The binder covers a largely nonpolar patch, formed by helices and neighbouring loops and edged with charged residues, on a response regulator receiver domain-containing protein from Friedmanniella. All structures and binding effects described here are predictions drawn from computer-generated interfaces, not measurements.

Target sequence: MIRVLVADDHPFVRAGVAELLKSAEGVELVGQCADGAEVVQVADALEPDVIVMDVDTPVQSGFEATRQLMSRHPDLRVIILSVSVVTGGGPAMAARAGAVGYILKGQPAHLLEAVRAVAAGGTAWPPTFTPPTNEAEPGR

Starting minibinder, 68 residues: MRASEKNISDEEYERILRRLKRLFRKARREETSPEGQEIFLRYVVMKLKRKGIAPDAIRRIIEELRRL

Backbone model:
């Protein structure tokens, strides 16, 4: 049973994602929250396996929330949801924050596969994105 | 009669539609963007397909939601 927490401040998206996750075998929706600042406290309480995180949350960005989550819960798996593939390097920013996946909100078929893949220790990146294999600079 | 997908009774259809209408209206009170609405509808389509609901019933449900 994969325990999933959803963090998205968009009511339509949050409701749609929640309904799809509730329909999936082997997946338990353990909570929903609307705020990136709230998600850190909720994750401490619920101890989810996977967080589906909206990149744009009102108080704190999903990237910043992801950094905080990873510092507290190094084994946590975070998937970023975004409205579009941004040419400004959205998947790269997600990877640097410690996320293991990046999914478009408008492509629900990818969500369940991504949740299952990251829960099993894999990743869920867009086909056009190659995650960094070595982040460290020489001498750093 | 119907395709090989799961057939649902008229009563089950109406229950599903009523619940989805309630969710749609609740979300719309806080967000009116057409893009958010379309994303919700895509997730609803995927959920109903996973439940095995026949394509014609899914199309009718989506059309009803779009009329709200």
């Amino acid at each position: 049973m994969i325990r999933v927490l959803v963090a998205d401040d968009h009511p339509f998206v949050r409701a749609g994602v929640a309904e799809l996750l509730k329909s999936a075998e082997g997946v338990e929706l353990v909570g929903q929250c609307a705020d990136g600042a709230e998600v850190v406290q909720v994750a401490d309480a619920l101890e989810p396996d996977v967080i589906v995180m909206d990149v744009d949350t009102p108080v704190q960005s999903g990237f910043e929330a992801t950094r905080q989550l990873m510092s507290r819960h190094p084994d946590l798996r975070v998937i970023i949801l975004s409205v579009s593939v941004v040419t400004g390097g959205g998947p790269a920013m997600a990877a640097r924050a410690g996320a293991v996946g990046y999914i478009l909100k408008g492509q629900p078929a990818h969500l369940l596969e991504a949740v299952r893949a990251v829960a099993a220790g894999g990743t869920a990146w867009p086909p056009t994105f190659t995650p960094p294999t070595n982040e460290a600079e020489p001498g750093r | 009669m119907r395709a090989s997908e799961k057939n649902i009774s008229d009563e089950e259809y109406e229950r599903i539609l009523r619940r989805l209408k309630r969710l749609f209206r609740k979300a719309r009170r806080e967000e009116t963007s057409p893009e958010g609405q379309e994303i919700f509808l895509r997730y609803v389509v995927m959920k109903l397909k996973r439940k095995g609901i026949a394509p014609d019933a899914i199309r009718r449900i989506i059309e009803e939601l779009r009329r709200l």

Initially, binder residues F24, A27, R28, E31, Q37 and F40 surround the target's F12. Further along the binder's second helix, Y43 lies against target G16, V17, L20, K105 and P108. Each candidate is made from and compared with the parent sequence, the best design up to that point.

## Candidate 1: F24Y and G36I

Combining F24Y in the first helix with G36I in the second gives a large predicted loss. Y24 still touches target F12. Where glycine only grazed F12, I36 meets target H10, and binder I39 loses contact with target V13. The branched side chain may crowd this region, although the tyrosine could also contribute.

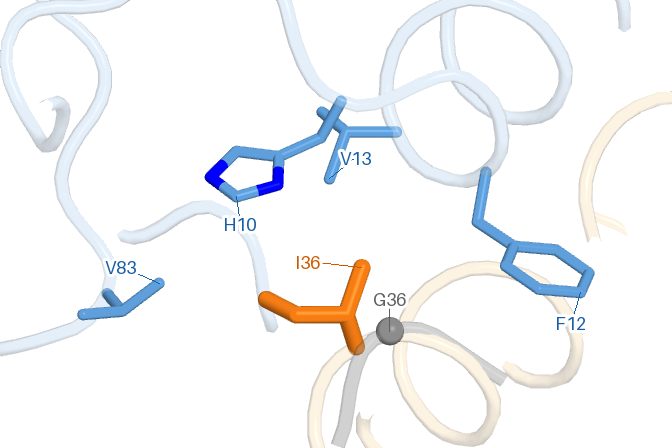
G36I near target H10, F12, V13 and V83, with the old side chain gray, the new one orange and target residues blue. Each close-up shows one of several predicted models, with close polar atoms joined by dashes; some don't hold up in repeat predictions, and the text doesn't count them.

## Candidate 2: A27N and R50E

A27N with R50E is predicted to be harmless, but offers no gain and is not kept. N27 retains the first helix's contacts with target P11 and F12. In the second helix, E50 stays against target L112 and removes a positive charge near target R116, while binder Y43 gains target L111. Any relief of repulsion brings no net benefit.

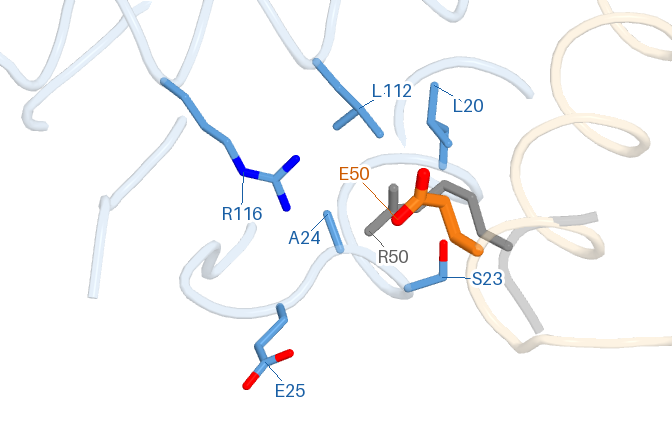
R50E beside target L20, S23, L112 and R116.

## Candidate 3: Q37F and R42G

The second-helix edits Q37F and R42G are predicted to be harmful. F37 preserves the contact with target F12. R42 lay against target G106 and P108 and hydrogen-bonded to the G106 backbone, whereas glycine scarcely reaches P108. That lost anchor, or glycine's tendency to loosen helices, could explain the result.

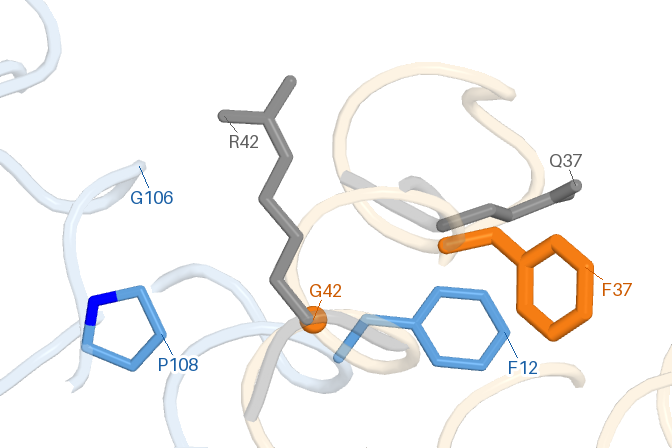
R42G and Q37F with target F12, G106 and P108.

## Candidate 4: G36L, Y43D and R50N

A large predicted loss follows from G36L, Y43D and R50N. The binder cannot be placed reliably, so its new contacts are unknown. Y43D is a plausible cause, since it exchanges a broad ring, which also hydrogen-bonds to the target's K105 backbone, for a short, charged side chain poorly suited to nonpolar surroundings.

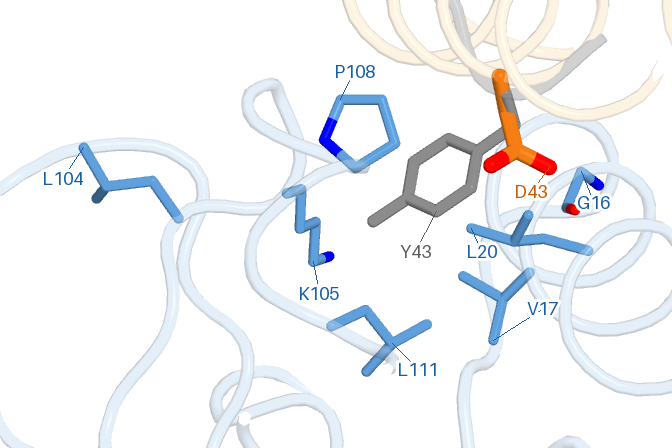
Y43D laid onto the parent's pose, near target G16, V17, L20, K105 and P108.

## Candidate 5: Q37M and K47H

Q37M and K47H together are predicted to be very harmful. M37 still meets target F12. In the second helix, H47 gives up lysine's salt bridge to target E19 and contact with target L20, instead hydrogen-bonding to the target's S23 and E19 backbone. These new bonds do not rescue the pair, and neither edit can be singled out.

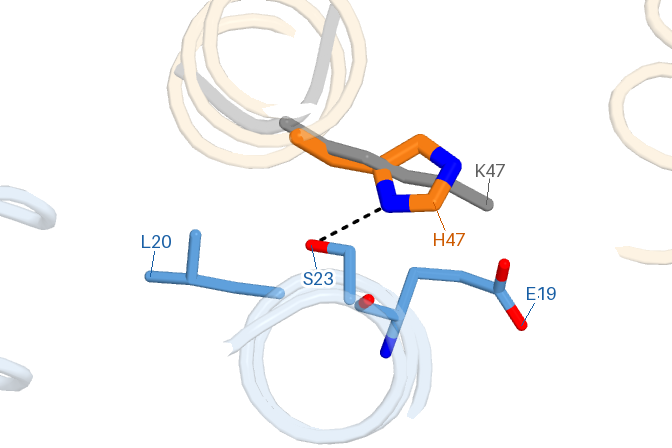
K47H with target E19, L20 and S23.

## Candidate 6: R28E, Q37N and F40Y

For R28E, Q37N and F40Y, the predicted loss is large, and no dependable binding arrangement emerges. All three original residues touch target F12, with F40 also covering target A15 and G16. An added hydroxyl may be hard to accommodate on that close-fitting, nonpolar surface.

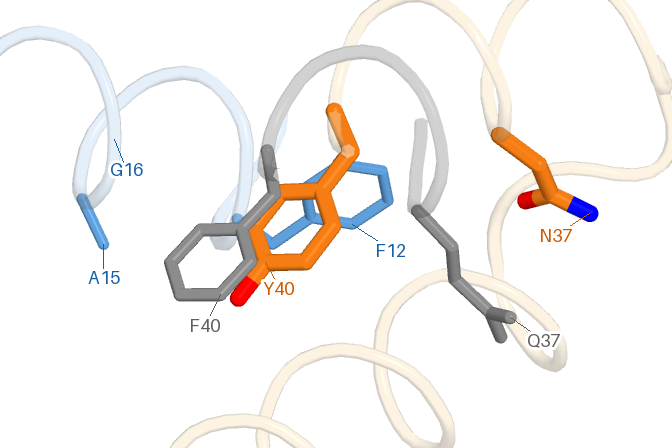
F40Y and Q37N with target F12, A15 and G16.

## Candidate 7: R28A and M46E

R28A with M46E is predicted to be helpful, and both enter the parent sequence. A28, in the first helix, still touches target F12. E46, in the second, keeps methionine's contacts with target L20, P108 and A109, presumably through its nonpolar stem. These unchanged partners do not explain the gain.

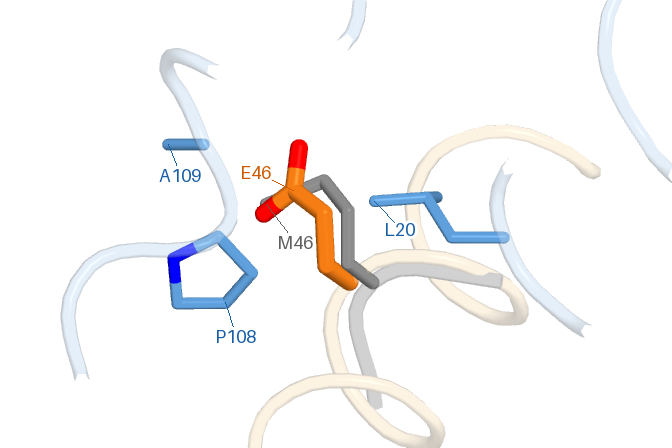
M46E against target L20, P108 and A109.

## Candidate 8: Q37H and K51E

Adding Q37H and K51E produces a predicted loss. H37 retains little of glutamine's contact with target F12. Position 51, previously without a stable partner, now touches target S23, while binder K47 loses both S23 and its salt bridge to target E19. The new carboxylate may draw that lysine away.

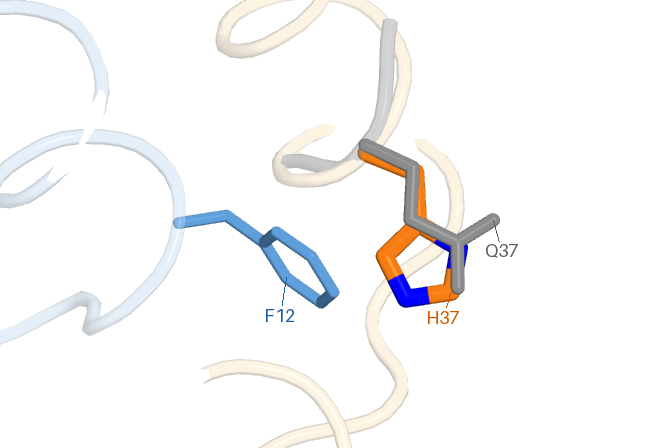
Q37H beside target F12.

## Candidate 9: Q37H, R42L and R67K

The set Q37H, R42L and R67K is predicted to be strongly harmful. H37 again only brushes target F12, and L42 touches target G106 and P108 without arginine's hydrogen bond. Position 67, in the third helix, stays outside the interface. Binder S33 gains a hydrogen bond to target H10, but binder E31 lets go of F12, suggesting that two parts of the interface suffer.

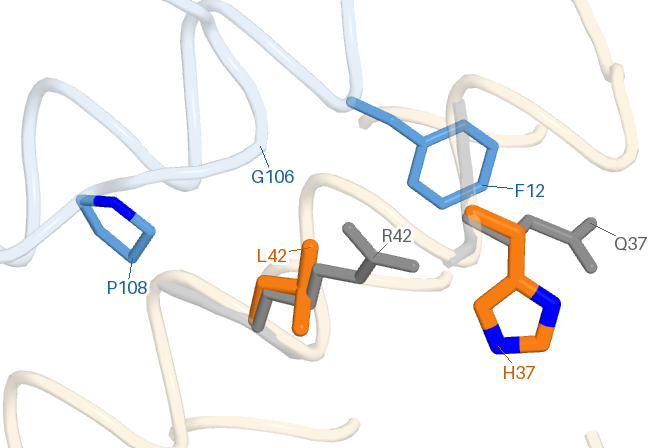
R42L and Q37H with target F12, G106 and P108.

## Candidate 10: Q37K and R50F

With Q37K and R50F, the prediction is a loss. K37 remains on target F12, and F50 adds target L20 to the existing contact with target L112 while removing the charge near target R116. These apparently reasonable contacts leave the loss unexplained.

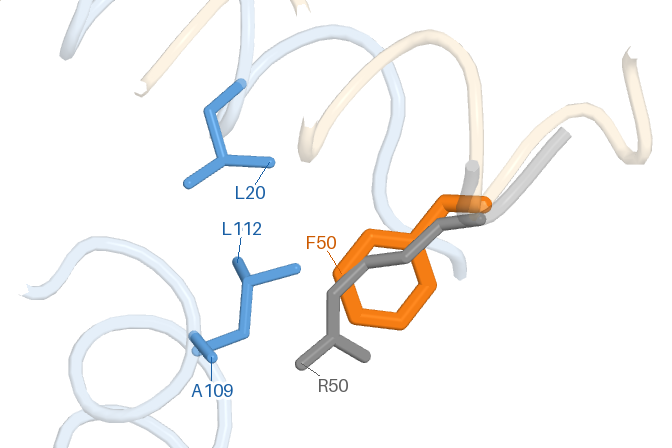
R50F with target L20, A109 and L112.

## Candidate 11: R19Y and E31L

R19Y and E31L bring a large predicted loss, leaving the binder's placement uncertain. In the parent sequence, first-helix R19 forms a salt bridge with target E19, though it also lies near target K22. Binder loop residue E31 touches target P11 and F12 and hydrogen-bonds to the F12 backbone. Tyrosine cannot form the salt bridge, nor leucine's side chain the hydrogen bond, so either edit may matter.

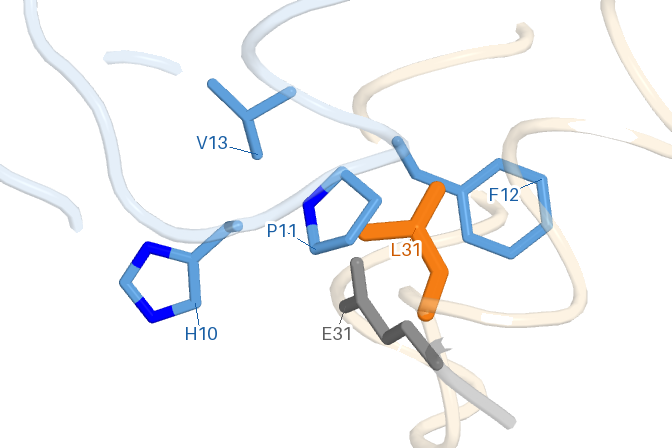
E31L laid onto the parent's pose, near target H10, P11, F12 and V13.

## Candidate 12: R19N, F40Y and R42F

Together, R19N, F40Y and R42F are predicted to be very harmful. N19 hardly reaches target E19, losing the salt bridge. Y40 keeps target F12, A15 and G16, while F42 rests on target G106 and P108 without a hydrogen bond. The missing polar links, or the extra hydroxyl, may be responsible.

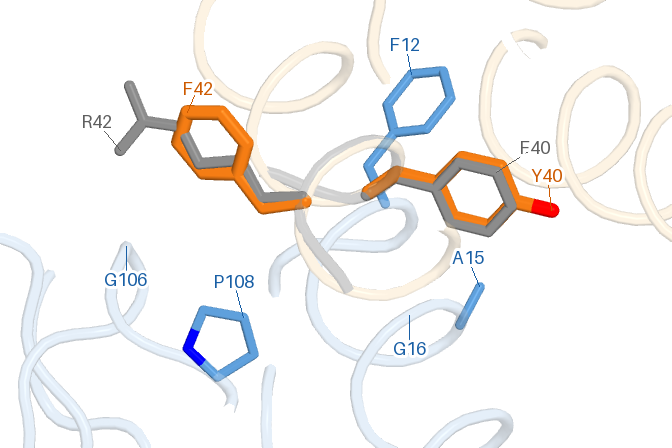
F40Y and R42F with target F12, A15, G16, G106 and P108.

## Candidate 13: E31R, Q37L and F40V

The predicted loss from E31R, Q37L and F40V is large, and the modelled complex is too uncertain to reveal new contacts. All three positions previously bordered target F12. Reversing a charge, removing an amide and shrinking an aromatic residue probably disrupt that enclosure.

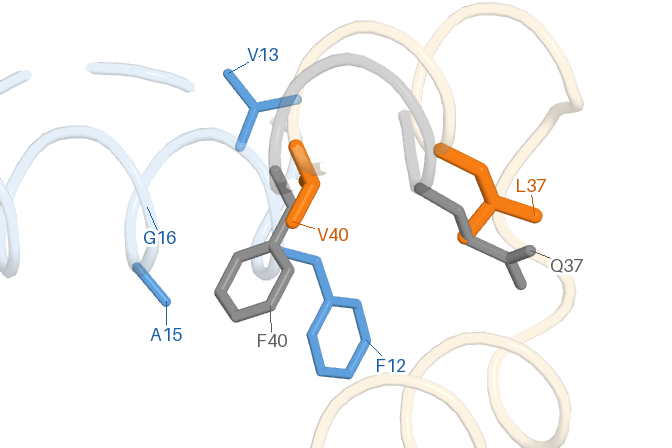
F40V and Q37L with target F12, V13, A15 and G16.

## Candidate 14: F24Q and Y43E

F24Q with Y43E is predicted to be severely harmful, with no trustworthy placement. Polar side chains replace one ring on target F12 and another spanning target G16, V17, L20, K105 and P108. As in candidate 4, an acid seems a poor substitute for Y43, though its effect is not isolated.

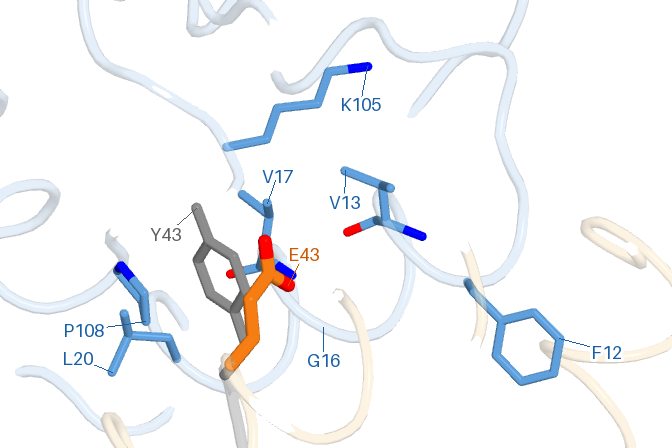
Y43E laid onto the parent's pose, near target G16, V17, L20, K105 and P108.

## Candidate 15: E35Q and G36N

E35Q and G36N, early in the second helix, yield a predicted gain and are carried forward. Position 35 has no lasting target contact before or after. N36 rests on target V13, whereas glycine only skimmed target F12. Asparagine may fill this space more comfortably than isoleucine or leucine, although removing the charge at 35 could also help.

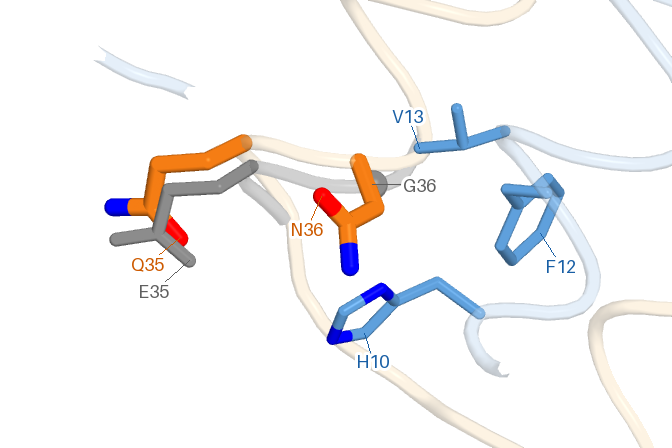
G36N and E35Q near target H10, F12 and V13.

## Candidate 16: L23I, K47A and R50Q

L23I, K47A and R50Q are predicted to be helpful, and all are kept. First-helix I23 stays against target E19. A47 touches target E19 and L20 but gives up the salt bridge, which thus appears dispensable here. It also leaves target S23, which binder Q50 and K51 now contact. Q50 keeps target L112 without placing a positive charge near target R116, and binder R19 is no longer close to target K22. Reduced repulsion may contribute to the gain.

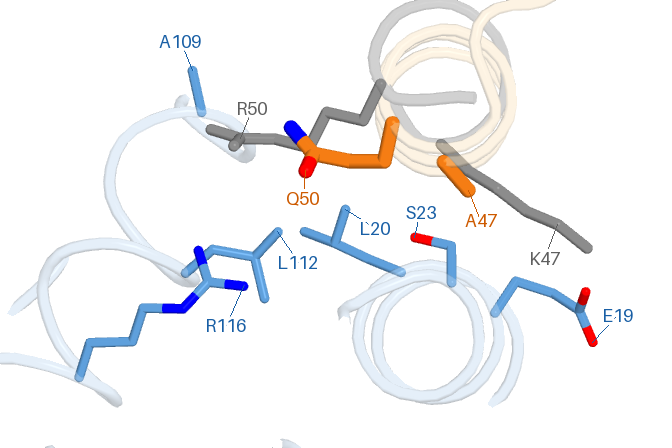
K47A and R50Q with target E19, L20, S23, L112 and R116.

## What the predictions favor

Candidate 16 is the best design overall, with a confidently modelled interface and a large predicted gain over the start. It carries L23I, R28A, E35Q, G36N, M46E, K47A and R50Q.

Final sequence: MRASEKNISDEEYERILRRLKRIFRKAAREETSPQNQEIFLRYVVEALKQKGIAPDAIRRIIEELRRL

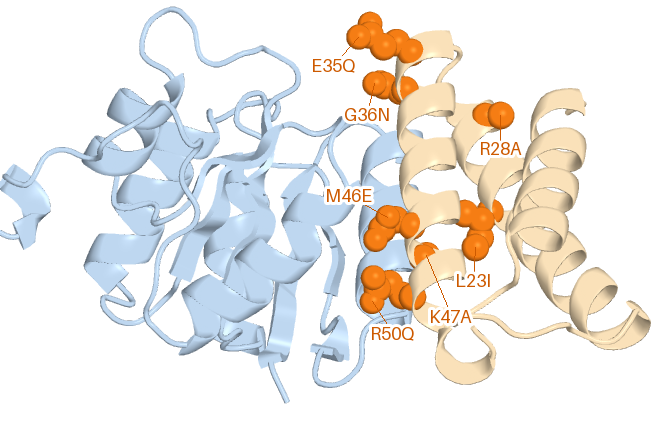
The final complex, with the target pale blue, the binder pale orange and side chains that differ from the start as orange spheres.

Because edits always come in groups, preferences at single positions are inferences. The predictions favor an aromatic core on the binder: F24 and F40 around target F12, and Y43 between the target's helix at G16 to L20 and its K105 and P108. Around this core they favor polar binder residues, with E31 and Q37 beside target F12, R42 hydrogen-bonded to the target's G106 backbone, and R19 paired with target E19.

Elsewhere on the binder, the favored combination has alanine at 28 and 47, asparagine at 36, glutamate at 46 and neutral glutamine at 50. The predictions discourage acids at 43, tyrosine or valine at 40, bulky nonpolar residues at 36, and replacements at 42 that forfeit its hydrogen bond.